A binder for this PfpI-family intracellular protease from Sphingobacterium faced two kinds of chemistry in one site. The target's N-terminal helix presented aromatic and branched hydrophobic side chains, while the neighbouring loops and C-terminal stretch mixed further hydrophobic groups with carboxylates and exposed backbone.

The target sequence was: MSLFTKYIYTHIIMNKIAILAADGFKEIELKSPKIYLQNKGFQVDIVSPKDIEFVRSWNHFDWGPSYPIDVHLAEADPAVYEALILPGGTLSPDALRVLPKALDFIKHFIEQKKLIAAICHGAWPLVELDYVKGKRMTSVSNIRSDLKNAGAIWEDEAVIQDGNLISSRTPDDLEFFNSAVTAYLEEVTL

The starting design was a helical minibinder of 63 residues: QSLADIMASEGHSPRMVRAAARVESIIRSFKAAGEPPSEEEMRLVRRVVRRSPRAKEFVLELA

Here is the predicted structure of the unmutated complex.
């Protein structure tokens, strides 16, 4: 198989999206965009730093069900993904923001100007990468001051798009979040 | 038959038809020179291919 054929198949035909999550991600903020994008024909991979086959969700005040990991972060090649989704939940983004491998994975999407879509606490790791400075964005209110102190222009909106950054606040905003992500991926803005 | 012809025959907008012409140029250049397209170019390719099964088939046949 030629380099041309492999490239076409991997990067154009497979339509791959990454969701990066650690234990304690808010279940609906991963599940909703995953299902929505799968219904649109995308392959959606759960990428996680866990060294076992599962990553565990969080619901309300307790642990939720576990989800199979599609790609372990240690072995993940971000180049095959056209977009990155960062779900919230307090524990997952808090864990990700101190992992060099997770930050390197995210950094690829920043450097290549690929879509990054973050909801709730999901934007927390972006603070570590000096990415949010000057960006219009939203989030769950709990991290508003963190984002503003990092230089973001924070606004209280259901969804905000600033170039290749899409952000939303809470599960109530998922309809708008999913629509904005899909519009970015499918529309030729001409 | 060109990719632009396919998109025009399916009733896509003039803007989409121009995007299809650009996409065909990108793919043929990659095939000829071996240099992968930029992310910006790849984004355009993916968006056009998503709009038409025939466009997707055209690109696959070039591969």
């Amino acid at each position: 198989m030629s380099l041309f054929t492999k490239y076409i198949y991997t990067h154009i035909i497979m339509n791959k999206i990454a969701i990066l999550a650690a234990d304690g991600f808010k279940e609906i903020e991963l599940k909703s965009p995953k299902i929505y994008l799968q219904n649109k024909g995308f392959q959606v991979d759960i990428v996680s730093p866990k060294d076992i086959e599962f990553v565990r969700s969080w619901n309300h005040f307790d642990w939720g069900p576990s989800y199979p990991i599609d790609v372990h972060l240690a072995e993940a090649d971000p180049a095959v993904y056209e977009a990155l989704i960062l779900p919230g939940g307090t524990l997952s983004p808090d864990a990700l923001r101190v992992l060099p491998k997770a930050l390197d994975f995210i950094k690829h999407f920043i450097e290549q100007k690929k879509l990054i879509a973050a909801i709730c606490h999901g934007a927390w790791p972006l603070v570590e990468l000096d990415y949010v400075k000057g960006k219009r964005m939203t989030s769950v209110s709990n991290i508003r001051s963190d984002l503003k102190n990092a230089g973001a222009i924070w606004e209280d909106e259901a969804v905000i798009q600033d170039g290749n950054l899409i952000s939303s606040r809470t599960p109530d905003d998922l309809e708008f979040f999913n629509s904005a992500v899909t519009a970015y991926l499918e529309e030729v803005t001409l | 038959q060109s990719l632009a012809d396919i998109m025009a025959s399916e009733g896509h907008s003039p803007r989409m038809v121009r995007a299809a012409a650009r996409v065909e140029s990108i793919i043929r250049s990659f095939k000829a020179a071996g240099e992968p397209p930029s992310e910006e170019e790849m984004r355009l390719v993916r968006r056009v291919v998503r709009r038409s099964p025939r466009a997707k088939e055209f690109v696959l046949e070039l591969a």

All structures and shifts in binding described here were computed, and none was checked by experiment. Each variant was made from the baseline, meaning the best design up to that point.

With R43M and R46N together, the binder was predicted to bind far less strongly, and the starting design stayed the baseline. Both arginines sat on binder helix 3. R43 had hydrogen-bonded to the backbone of target K113 and rested against Y184, while R46 had bonded to the backbone of target H11 and formed a salt bridge with E82. The variant could not be placed reliably on the target. Losing long, charged hydrogen-bond donors was a plausible cause, though the two changes could not be separated.

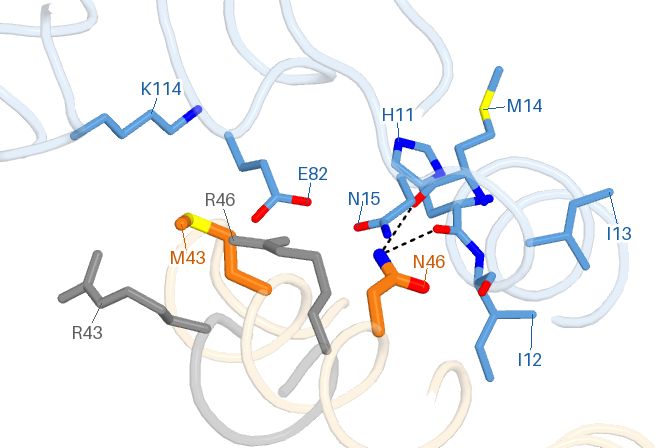
R43M and R46N are shown with target H11, I12, I13, M14, N15, E82 and K114, with old side chains gray, new ones orange and target residues blue. Each close-up shows one of several predicted models, with close polar atoms joined by dashes; some don't hold up in repeat predictions, and the text doesn't count them.

The E35L variant roughly matched the baseline in predicted binding and was not kept. Neither glutamate nor leucine at this binder loop position made steady contact with the target. Elsewhere, binder R46 lost its salt bridge to target E82 and binder R51 its bond to the target E186 backbone, with no evident net cost.

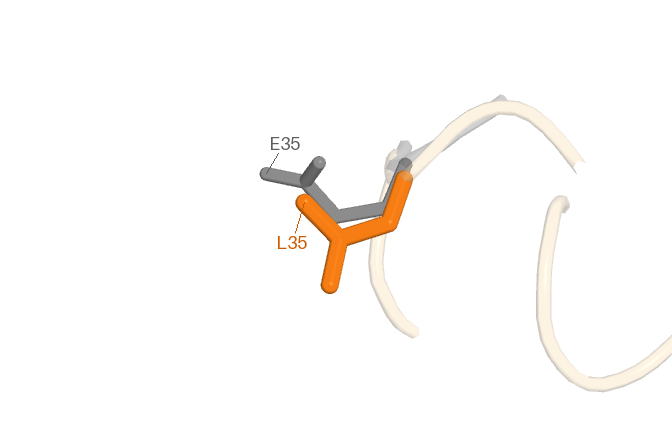
E35L is shown with no target residue close enough to be drawn.

Between the baseline and the A19E variant, the better predicted binder was the baseline. A19, on binder helix 2, had lain against target L190, and the variant gave no trustworthy complex. Glutamate probably suited that spot poorly, putting bulk and charge where a methyl group had met a leucine.

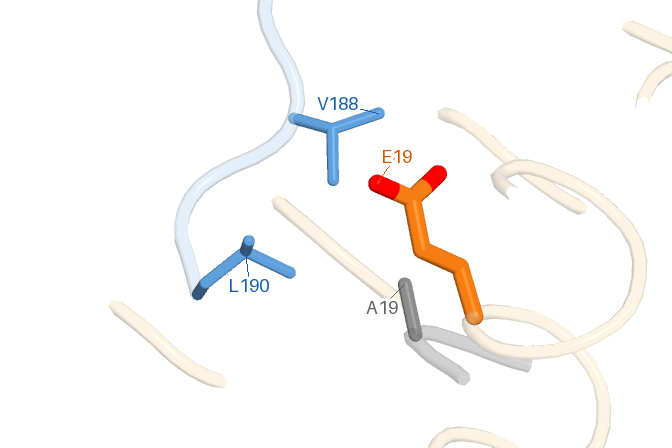
A19E is shown with target V188 and L190.

As for V45R, the computed binding was far looser, and the change was dropped. V45 on binder helix 3 had made a nonpolar contact with target I12. No dependable binding geometry emerged, but a long, charged arginine would presumably be hard to bury in the valine's place.

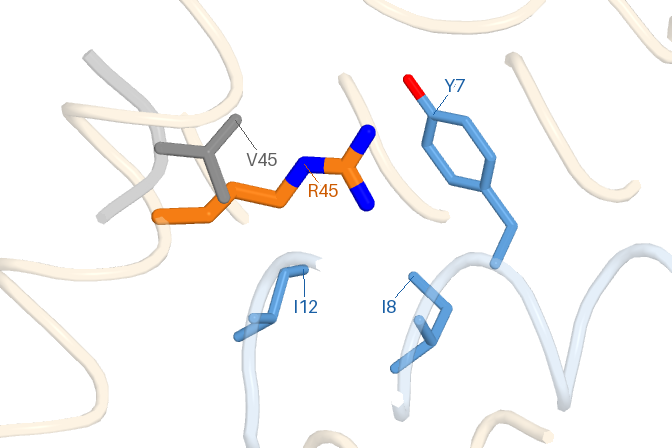
V45R is shown with target Y7, I8 and I12.

When modelled with the target, the variant carrying R46H and A63R bound far less favorably and was discarded. Binder R46 had engaged target H11 and E82, while the terminal A63 had nestled against target F4 and I8 and bonded through its backbone to T5. The new arrangement was too uncertain to read. Histidine, shorter and mostly neutral, may have failed to replace the salt bridge, or arginine may have crowded the alanine's hydrophobic niche.

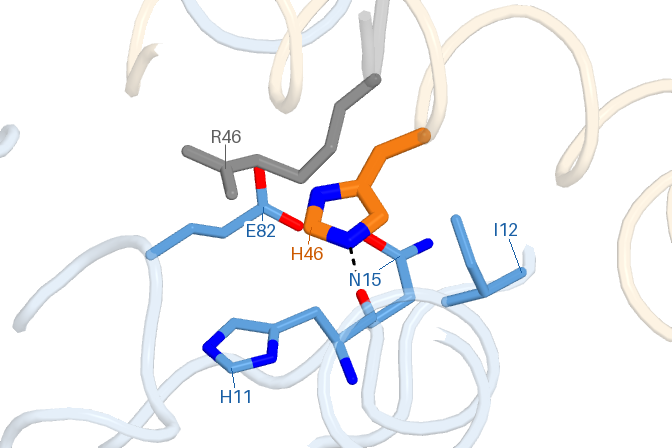
R46H is shown with target H11, I12, N15 and E82.

Given I27L and L44F, the binder was predicted to bind more strongly, and this became the baseline. On helix 2, leucine only grazed target F4, I8 and I12, where isoleucine had sat against F4. On helix 3, phenylalanine brushed target V188 and T189, where leucine had brushed V188 alone. Binder V48 gained contact with target V188, and binder L62 replaced A63 against target F4. The benefit may have come from this resettling, and neither change could be credited alone.

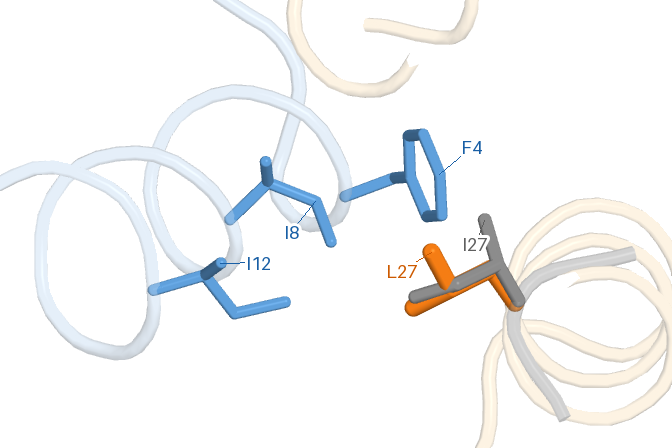
I27L is shown with target F4, I8 and I12.

The P36F variant outperformed the baseline in predicted binding and was carried forward. Proline in this binder loop had touched only target Y7, whereas phenylalanine reached L3, F4 and Y7. Neighbouring binder P37 gained a backbone hydrogen bond to target Y7 and packing against Y7 and I8. Covering more of the hydrophobic helix with an aromatic ring apparently outweighed the contacts that binder F30, R50 and L60 lost with target Y7, N15 and I13, respectively.

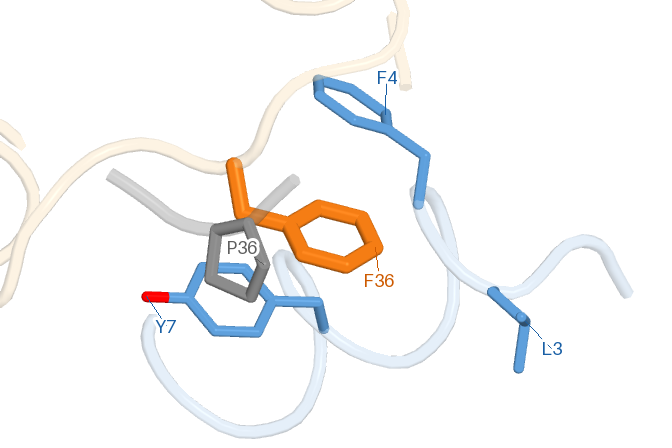
P36F is shown with target L3, F4 and Y7.

Of the baseline and the variant with V48I and R51E, the baseline was by far the better predicted binder. V48 on binder helix 3 had met target V188, and R51 in the following loop had bonded to the target E186 backbone. The variant had no reliable placement. Glutamate could not donate that bond and might have been repelled by target E186 and E187, although the larger isoleucine could also have contributed.

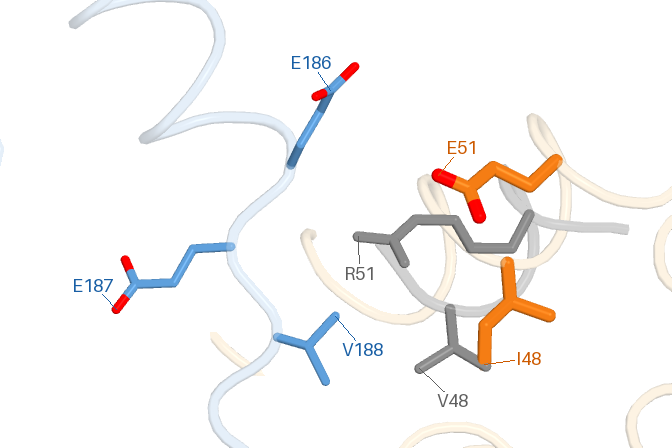
V48I and R51E are shown with target E186, E187 and V188.

For F30K with K56V, the modelled binding was looser, so the baseline stood. F30 on binder helix 2 had packed against target F4, which lysine merely skimmed, and on helix 4 valine made only glancing contact with target I12, where K56 had packed. Binder M42 and V45 also lost I12, although R46 shifted its packing from target H11 onto it and R47 gained a bond to the target L185 backbone. Thinner hydrophobic coverage was a likely cause, but the blame could not be divided.

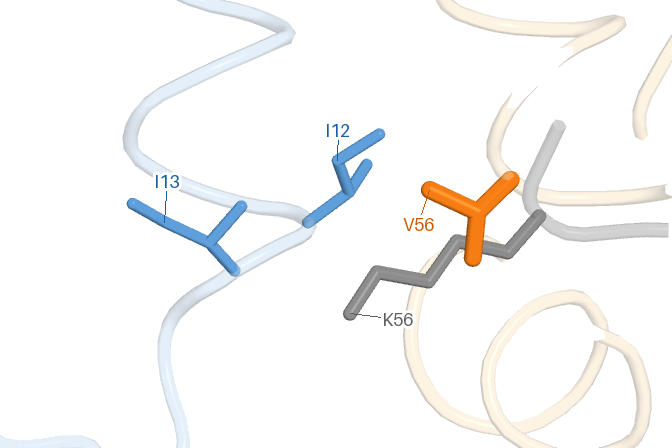
K56V is shown with target I12 and I13.

In the calculations, the variant with S29R and E39Q bound far less favorably and was set aside. S29 on binder helix 2 had no steady target contact, and E39 on helix 3 had only lightly touched target H11, Q112 and K114. No credible complex emerged, and those sparse contacts did not explain so large a loss.

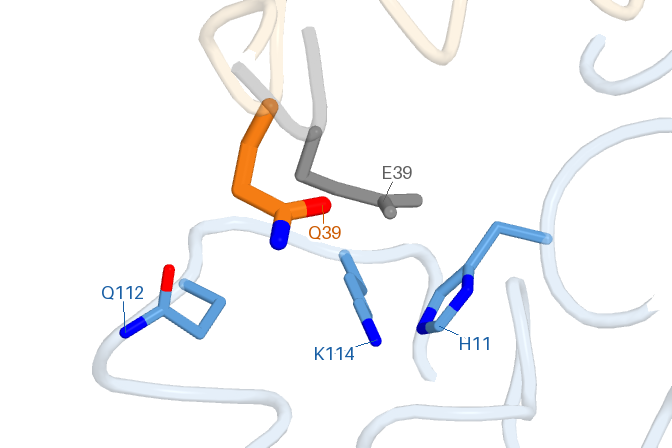
E39Q is shown with target H11, Q112 and K114.

With L27I and E39Q, the binder was expected to bind more strongly, and both changes entered the baseline. The restored isoleucine settled against target F4 and I8, and glutamine hydrogen-bonded to target Q112, its amide offering a donor that glutamate lacked. Binder M42 and R46 lost packing against target I12 and H11, respectively. Either change could have supplied the gain, but E39Q was evidently tolerable here, casting suspicion on its earlier partner, S29R.

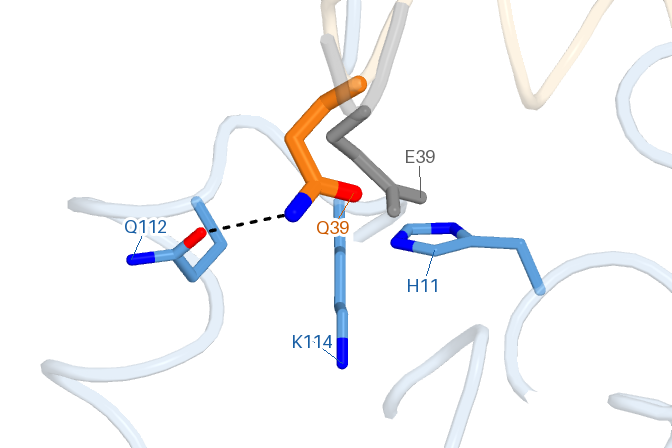
E39Q is shown beside target H11, Q112 and K114.

The pairing of S29R and E35L underperformed the baseline in predicted binding and was not kept. Binder position 29 still lacked steady contact, position 35 grazed target F4 either way, and binder R47 lost its packing against target E186. The contacts explained little, although S29R had now appeared in two losing variants.

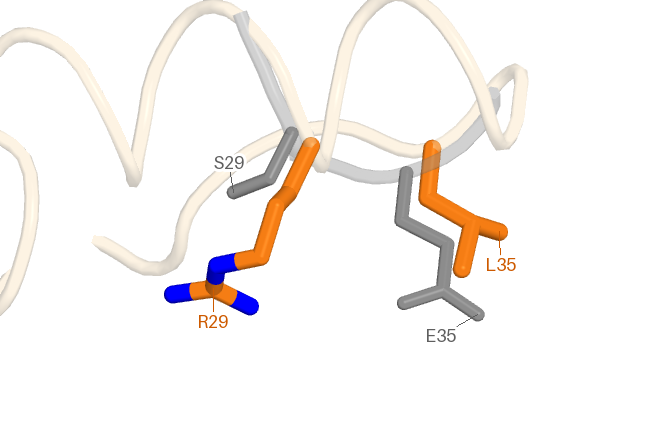
S29R and E35L are shown with no target residue close enough to be drawn.

Between the baseline and the E40R variant, the predictions favored the baseline. E40 on binder helix 3 had no steady partner, whereas arginine bonded to the target L190 backbone, and binder R22, F44 and R47 gained contacts along the same tail. However, binder R43 and R50 lost their bonds to the backbone of target K113 and L185, and R47 came away from target E186. The new contacts seemed to come at the expense of more useful ones.

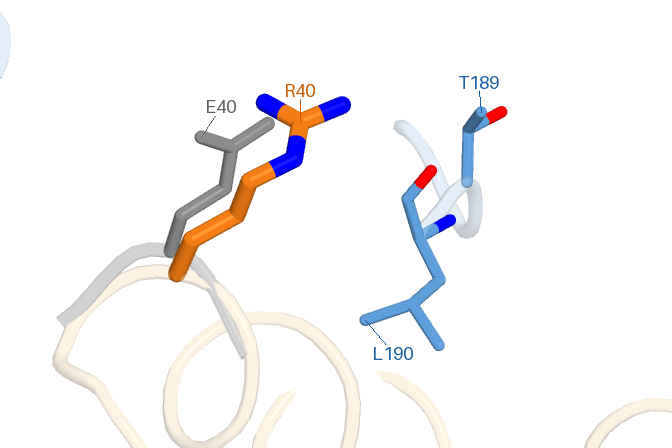
E40R is shown with target T189 and L190.

As for M16K with K56V, the computed binding was tighter, and this became the baseline. M16 on binder helix 2 had lain against target V188, while lysine made no steady contact. Valine at 56 this time kept the packing against target I12. Binder R51 moved its hydrogen bond from the backbone of target E186 to that of K40, and binder I27 and F44 lost contact with target F4 and V188, respectively. These shifts did not clearly explain the gain, but K56V's presence in a winner suggested that F30K had been the earlier liability.

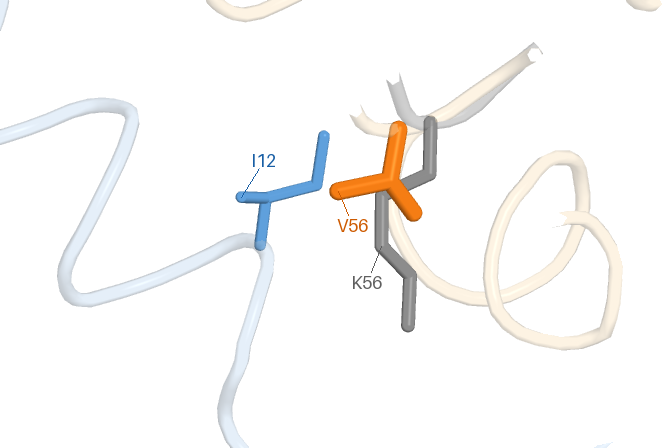
K56V is shown with target I12.

In the modelled complex, the variant with R46K and R47Q bound far less favorably and was rejected. On binder helix 3, lysine kept the salt bridge to target E82 but bonded to the backbone of M14 instead of H11. Glutamine kept the bond to the target Y184 backbone, added one to E187, and packed against E187 and V188 instead of E186. Meanwhile binder R43 and R50 lost their bonds to the backbone of target K113 and M14. The wider network probably depended on arginine's reach and multiple donors, though neither change was tested alone.

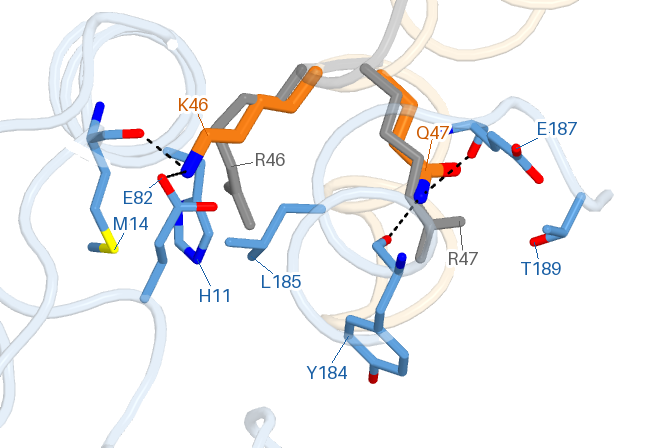
R46K and R47Q are shown with target H11, M14, E82, Y184, L185, E187 and T189.

The best design overall carried M16K, P36F, E39Q, L44F and K56V: QSLADIMASEGHSPRKVRAAARVESIIRSFKAAGEFPSQEEMRFVRRVVRRSPRAVEFVLELA

It was predicted to bind far better than the starting design, and its interface was modelled with confidence.

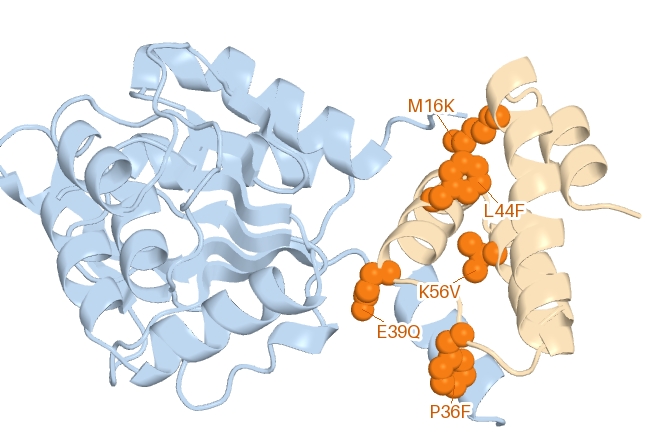
The final complex is shown with the target pale blue, the binder pale orange and side chains that differ from the start as orange spheres.

The predictions favored a binder that covered the target's N-terminal helix with nonpolar side chains. Binder F36 against target L3, F4 and Y7 was the one gain traced to a single change. Binder I27, F30, P37, M42 and A63 extended the cover over target F4, Y7 and I8, and binder V45, V49, V56, V59 and L60 surrounded target I12. At the target's tail, binder F44 and V48 met L190 and V188.

For the polar part of the site, the predictions favored keeping arginines at binder positions 43, 46, 47, 50 and 51, which bonded to the target backbone, with R46 and R50 pairing with target E82 and R51 with E186. A neutral amide at binder position 39 suited target Q112. They argued against replacing those arginines, since every variant that did so fared far worse, albeit always with two changes at once. They also disfavored charge at the nonpolar binder positions 19, 45 and probably 30, and extra arginines at 40 and probably 29.